Designing a minibinder against NarL from Acidithrix ferrooxidans

Target, the putative transcriptional regulatory protein NarL (possibly one domain of it): MRIVIADDSDEYREALIHAISNYPQLIVVGAAKNGAELIEMCDSTAPDIAMTDIRMPIIDGLSAIKKISKNHPKTLLVAFSTANTAPIKQEAIMAGAHIFFSKDQTMVALQGIYENYKIEMSQRPEEKQPE

Starting binder, a helical design of 75 residues: HVTFESFERRLRRELRRFGLHGVSDETVRETARLHLAAFRRAVREHPGPEAERFLLRRAVFAAALQSHLDEAAAQ

In silico complex, binder last:
Amino acid sequence: MRIVIADDSDEYREALIHAISNYPQLIVVGAAKNGAELIEMCDSTAPDIAMTDIRMPIIDGLSAIKKISKNHPKTLLVAFSTANTAPIKQEAIMAGAHIFFSKDQTMVALQGIYENYKIEMSQRPEEKQPE
Amino acid sequence: HVTFESFERRLRRELRRFGLHGVSDETVRETARLHLAAFRRAVREHPGPEAERFLLRRAVFAAALQSHLDEAAAQ
Repeated sequence: MRIVIADDSDEYREALIHAISNYPQLIVVGAAKNGAELIEMCDSTAPDIAMTDIRMPIIDGLSAIKKISKNHPKTLLVAFSTANTAPIKQEAIMAGAHIFFSKDQTMVALQGIYENYKIEMSQRPEEKQPE
Repeated sequence: HVTFESFERRLRRELRRFGLHGVSDETVRETARLHLAAFRRAVREHPGPEAERFLLRRAVFAAALQSHLDEAAAQ
């Protein structure tokens, strides 16, 4: 399971990479500092999961989510923020995110994502026998 | 047309099919409320059982995760 992450904080981005390393089936294939880098990395790597802060400089996460949702419909889009309000969560979902969490719950969210993503992968249409 | 009640019922059914029995009624309803507009739009733009299954599965995932986050916050 290949993951691109995005956050403009070097400290949070490094912490997220470290936390993801605890899940051996998850591999970070890109770490972006803004929405433009996130879009480019998704285009070049076609990840299974893209995880992004919704507030980033240059191109923010919501704008990136809209483009990635359109161009990479099979990529699981996970949004996160320091703010945890219903309007912010709804904005992320409407932009195309499938999941939202508050940054203070990062470790809990990663555990939940890992467990539920395995279930989704086992039920995807791509399990069908091709040809 | 997809109603809130029909979407909620489908979400509950899928949660049960995945064995996710611990998701509260409140979490199911909140998830349905947040995802209904996106579900309606996607079904309209990409009609077919595949698109419906995909988006319903995303809502199941969101409900399970929200339940997990809520339990952790209560600790």

The site combined target helices with strands bearing the hydrophobic residues L76, I99 and F101, and the binder met it mainly through helix 3. Binder residues F61, L65 and L69 made a nonpolar stripe along that helix, while H68 and A72 rested on target V108. Binder R58 formed a salt bridge with target E120, and binder Q66 a hydrogen bond with target K89. All structures and outcomes here were computed, and none was confirmed by experiment. Every mutation was made in the binder, each time on the running best.

The first variant combined F18V in helix 1 with L69Y in helix 3, and it was predicted to weaken binding. Binder F18 had lain against target I119 and Q123, while L69 had nestled among target F101, Q105, V108 and A109, its backbone hydrogen-bonded to Q105. The variant could not be placed reliably. Valine may have been too short, or tyrosine too bulky and polar, but the two effects could not be separated.

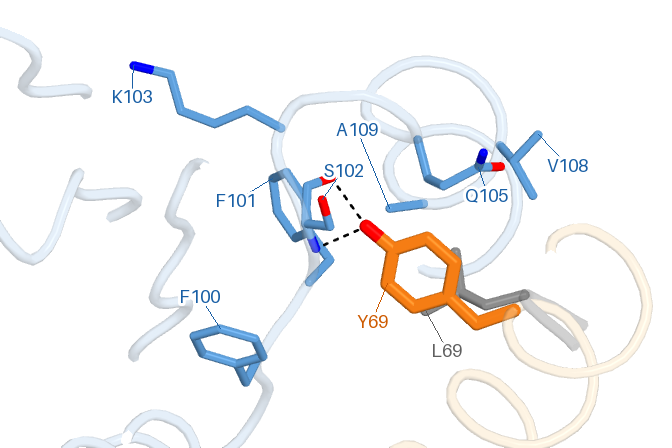
Binder L69Y near target F101, Q105, V108 and A109, with the old side chain in gray, the new one in orange and target residues in blue. The close-ups each come from a single predicted structure, whose polar contacts are dashed; some don't hold up in repeat predictions, and the text doesn't count them.

Predicted affinity was also lower with A38M and L69R. Binder A38, in helix 2, had made no lasting contact with the target, and the variant's position was too uncertain to show whether methionine made any. Arginine at 69 would bring a charge into largely nonpolar surroundings, a plausible cost, although A38M may have contributed.

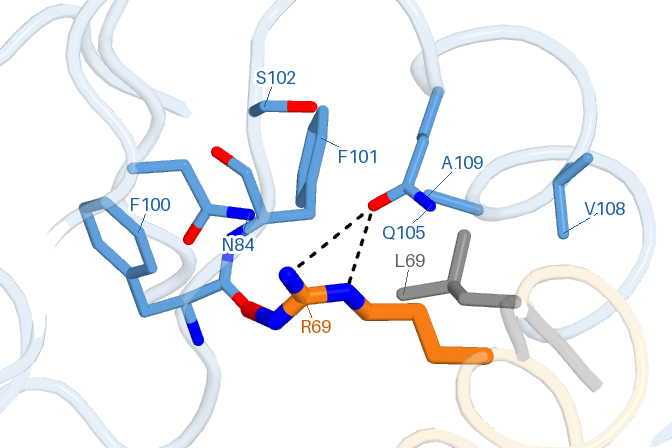
Binder L69R with target N84, F101, Q105, V108 and A109.

Pairing F54Y with L69N, both in helix 3, gave a poorer predicted binder. Binder F54 had only grazed target P73, and no dependable arrangement emerged for the variant. Asparagine is close to leucine in size, but its amide needs hydrogen-bond partners that the side chains of target F101 and V108 are ill suited to provide.

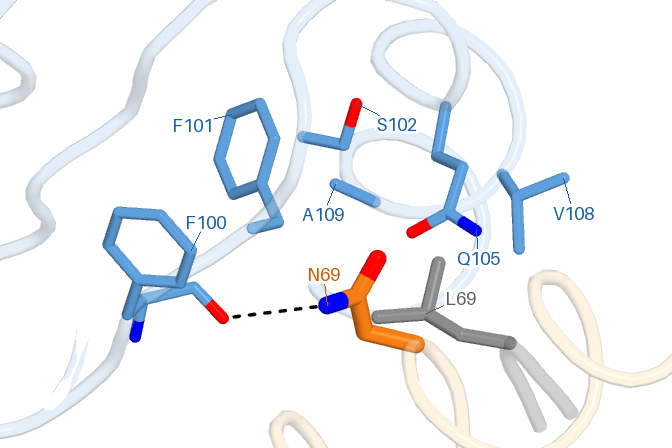
Binder L69N beside target F101, Q105, V108 and A109.

L65P with L69A was predicted to diminish binding severely. Binder L65 had sat against target I99 and G112, in the middle of the helix 3 stripe. Proline lacks the backbone NH that a helix uses for hydrogen bonding, and alanine removes most of a leucine's packing surface. Either could explain why the variant found no clear position. The starting design remained the running best.

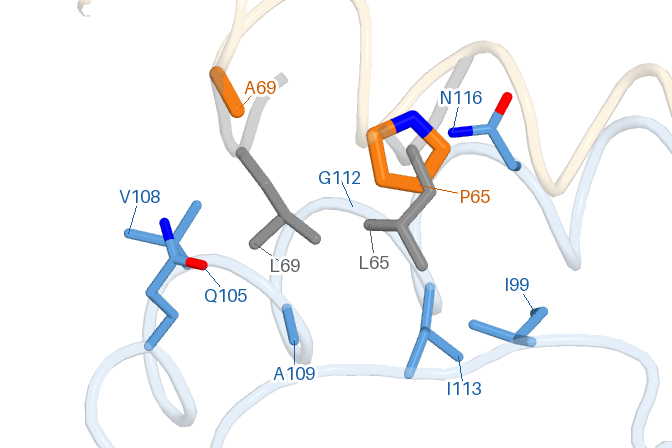
Binder L65P and L69A laid onto the earlier design's pose, with target I99, V108, A109 and G112.

F61S and A62T, neighbours in helix 3, were together predicted to strengthen binding. Binder F61 had touched target L76, I99, I113 and N116, whereas serine kept to N116, with a hydrogen bond involving the backbone. Binder A62 had scarcely reached target H98, but threonine pressed against both H98 and I99. The binder also shifted, so that L65 reached target I113, Q66 traded its hydrogen bond to target K89 for one to the backbone of target F100, and A72 left target V108. Removing the large ring may have let the helix settle differently, though neither mutation was tested alone. Both were carried forward.

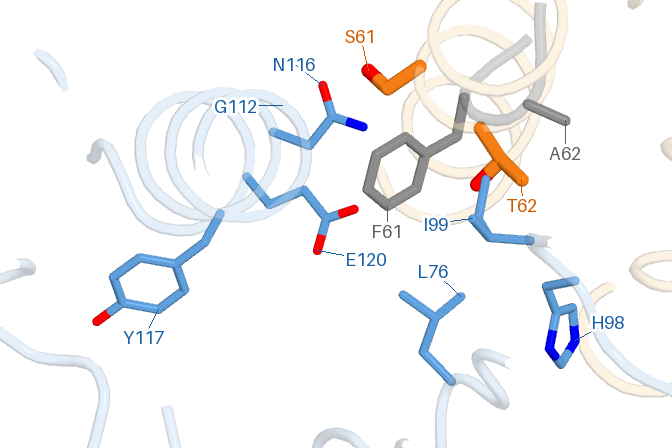
Binder F61S and A62T with target L76, H98, I99 and N116.

Against this new running best, F54V with D70N was predicted to be harmful. These positions lay toward opposite ends of helix 3. Binder F54 had come to rest on target E120, while valine merely brushed target Q123. Binder D70 had formed a salt bridge with target K89, which asparagine reduced to a hydrogen bond. Lost packing, lost charge pairing or both could account for the result.

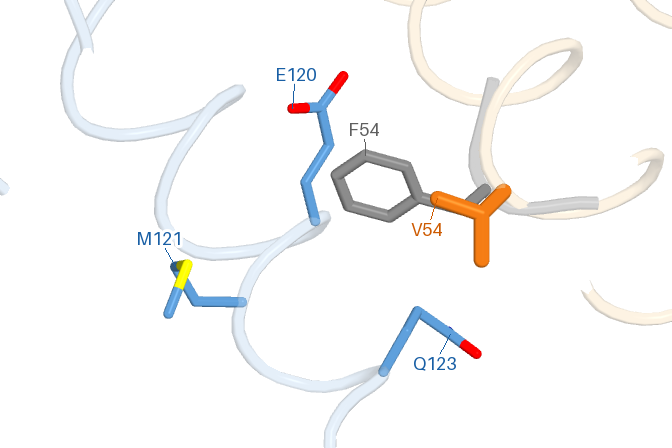
Binder F54V near target E120, M121 and Q123.

H35Y, alone in helix 2, made a much poorer predicted binder. Histidine had leaned on target H98, and tyrosine did the same, so the contacts did not explain so large a drop.

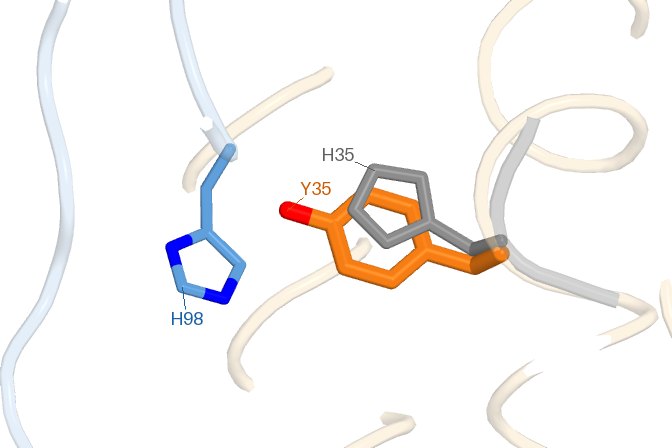
Binder H35Y and target H98, with the old binder laid onto the new pose.

With E30S, also in helix 2, predicted affinity was lower. Binder E30 had lain against target I93, which serine hardly reached. Although glutamate is charged at its tip, its methylene groups can cover a hydrophobic neighbour, and shortening the side chain probably gave up that cover.

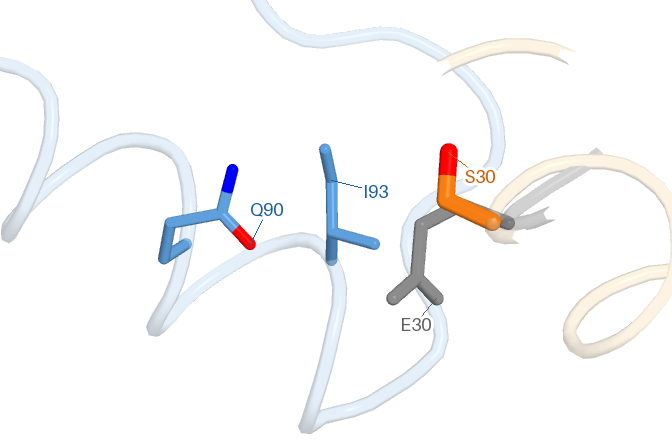
Binder E30S beside target Q90 and I93.

E30M together with L65F was predicted to weaken binding greatly. The variant had no trustworthy placement from which to read new contacts. Methionine could in principle have covered target I93 as glutamate had. Binder L65, however, had fitted against target I99, G112 and I113, where a rigid aromatic ring may have held the two proteins apart.

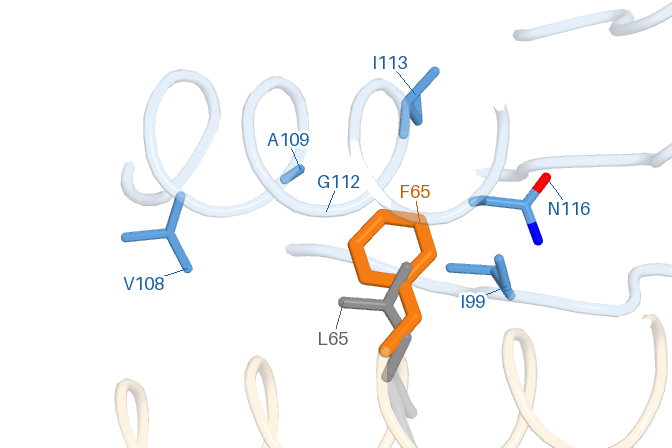
Binder L65F with target I99, G112, I113 and N116.

A variant carrying E30F and F54I had far lower predicted affinity. It altered both binder E30's contact with target I93 and binder F54's with target E120, and its position on the target was unresolved. Both new side chains were hydrophobic, which suggests that shape and reach mattered in addition to nonpolar character.

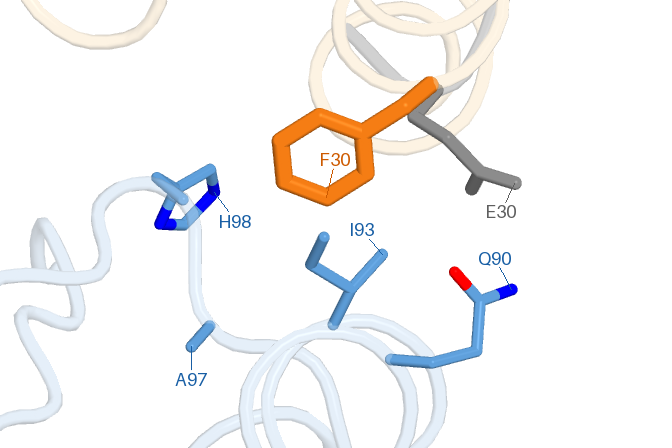
Binder E30F near target Q90, I93, A97 and H98.

R58T with L65F, both in helix 3, was predicted to be very harmful. Binder R58 had held a salt bridge with target E120 and a hydrogen bond to the backbone of target K74, and threonine has neither arginine's charge nor its length. No reliable complex was obtained. Both variants containing L65F had now fared badly, but each carried another mutation that could have been responsible.

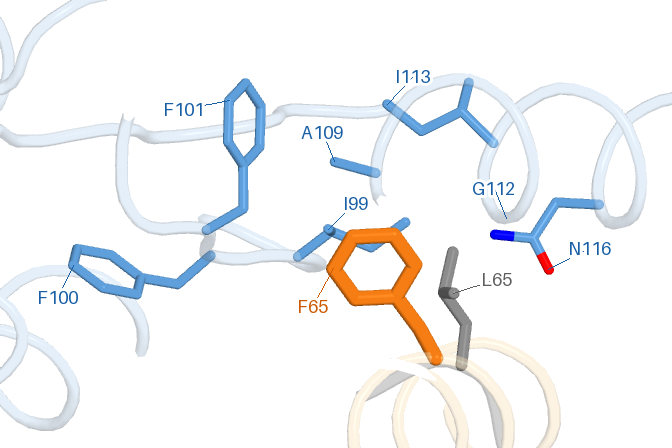
Binder L65F among target I99, F101, A109, G112 and I113.

S6E in helix 1 and T62Q in helix 3 produced a poorer predicted binder. Binder position 6 made no consistent target contact in either form. At 62, glutamine kept target H98 but exchanged target I99 for L76. The compact, branched threonine may have suited the strand surface better, although an indirect effect of S6E could not be excluded.

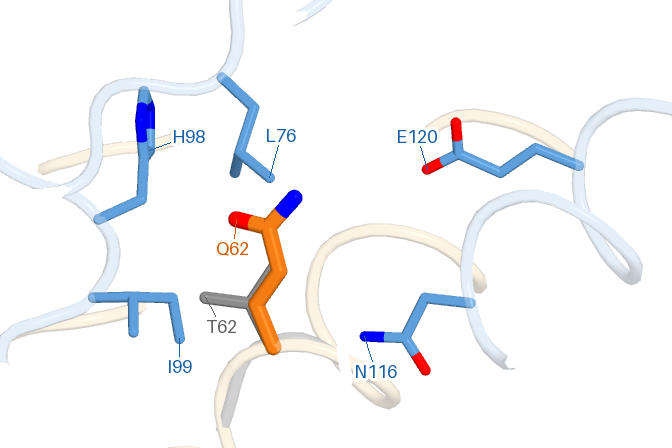
Binder T62Q with target L76, H98 and I99.

R58N by itself was predicted to diminish binding sharply. The variant could not be positioned with confidence, and this time the loss belonged to a single mutation. Asparagine is polar but short and neutral, so it probably could not link the target's K74 backbone and E120 as arginine had. The running best still carried just F61S and A62T.

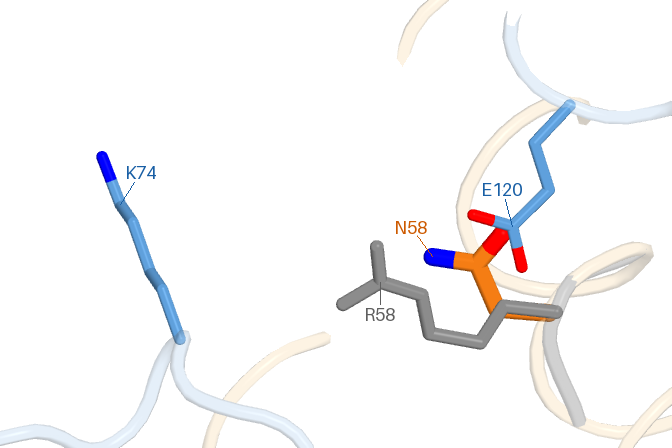
Binder R58N laid onto the earlier design's pose, with target K74 and E120.

T31L, in helix 2, was predicted to boost binding greatly. Threonine had made no regular contact, and leucine itself only skimmed target K89, but the binder moved. Binder L34 gained contacts with target Q90 and M94, and binder H35 transferred its packing from target H98 to I93, while binder S61 let go of target N116. The benefit therefore seems to have been indirect, with leucine, a better helix former than threonine, perhaps helping helix 2 settle over the target's I93 and M94. This variant became the running best.

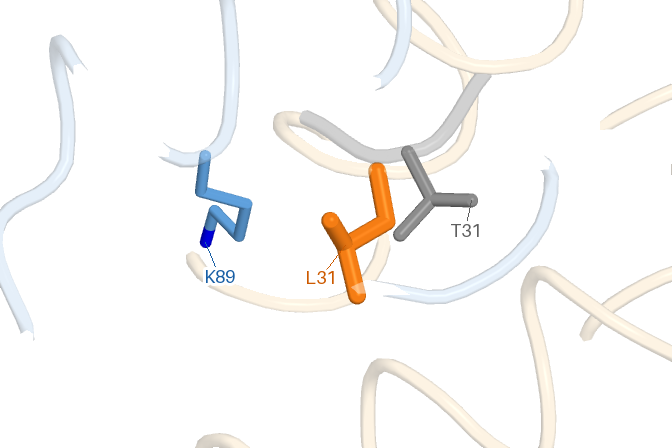
Binder T31L and target K89, with the old binder laid onto the new pose.

Predicted affinity was much lower when L34F in helix 2 was combined with F54D in helix 3. Binder L34 had fitted among target Q90, I93 and M94, and F54 had by now settled against target K74 and R124. The variant's placement was uncertain. Phenylalanine may have crowded the first patch, or aspartate may have lost the ring's packing at the second, despite having a charge opposite to those basic residues.

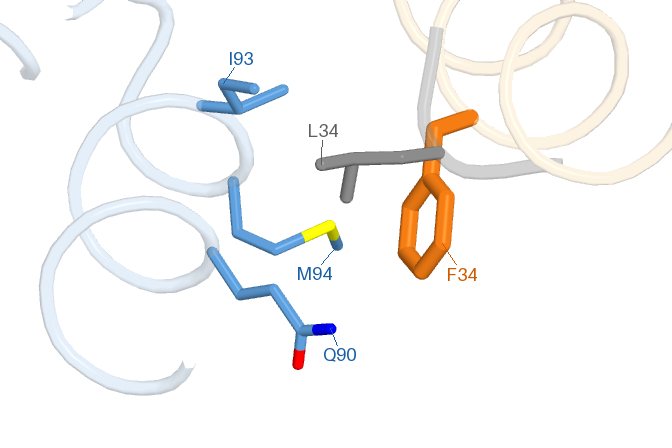
Binder L34F beside target Q90, I93 and M94.

F18R in helix 1 with H35Y in helix 2 gave a better predicted binder. At binder position 18, a nonpolar contact with target I119 gave way to a hydrogen bond with target N116. Binder Y35 kept histidine's contact with target I93 and its hydrogen bond to the target H98 backbone, and it added packing against H98. Binder A38 also reached target I93 as binder Q66 left it. H35Y alone had earlier been predicted to be very harmful, so its effect may have depended on the shift that followed T31L, or F18R may have outweighed it. Both mutations were kept.

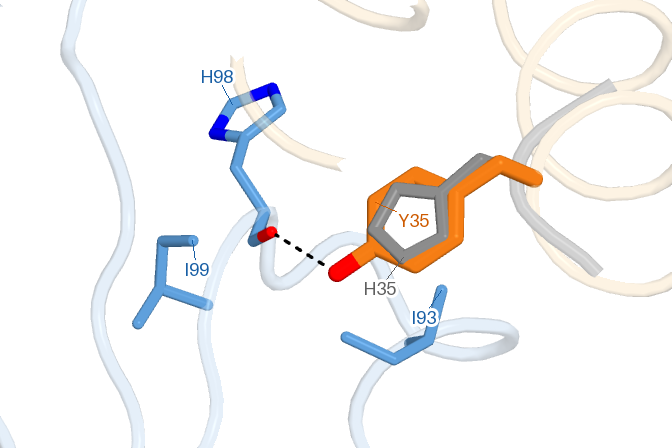
Binder H35Y with target I93, H98 and I99.

The best design overall carried F18R, T31L, H35Y, F61S and A62T. It was a far better predicted binder than the starting design, and its interface was modelled with confidence.

Its sequence was: HVTFESFERRLRRELRRRGLHGVSDETVRELARLYLAAFRRAVREHPGPEAERFLLRRAVSTAALQSHLDEAAAQ

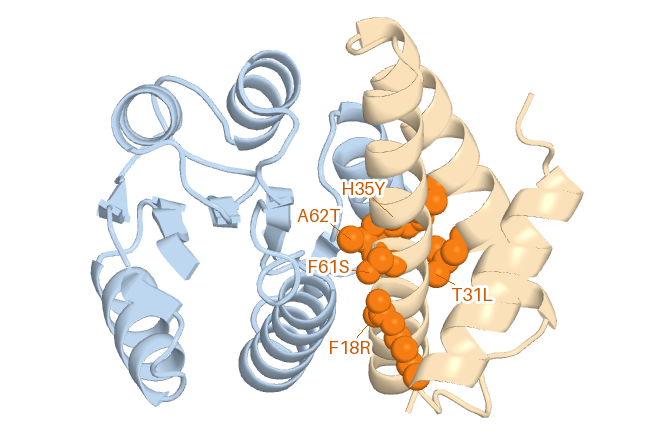
The whole final complex, with the target in pale blue, the binder in pale orange and side chains that differ from the start as orange spheres.

For this target, the predictions favored a binder whose helix 3 laid moderately sized side chains on the hydrophobic surface: T62 on target H98 and I99, L65 on target I99, G112 and I113, and L69 on target V108 and A109. Polar groups framed this core. Binder R58 paired with target E120 and the K74 backbone, binder D70 with target K89, and binder Q66 with the target F100 backbone, while binder R18 and the small S61 both hydrogen-bonded to target N116. Helix 2 supplied a second patch, with binder L34, Y35, A37 and A38 covering target I93 and M94, apparently supported by leucine at 31.

The clearest single-mutation evidence favored that leucine at binder position 31, a long, positively charged side chain at 58, and glutamate over the shorter serine at 30. Paired mutations argued less directly against replacing L69, putting proline or an aromatic ring at 65, enlarging L34 or T62, neutralizing D70, or giving up F54. Tyrosine at 35 was favored only in the company of L31 and R18, so it should be judged afresh in any binder that sits differently on the target.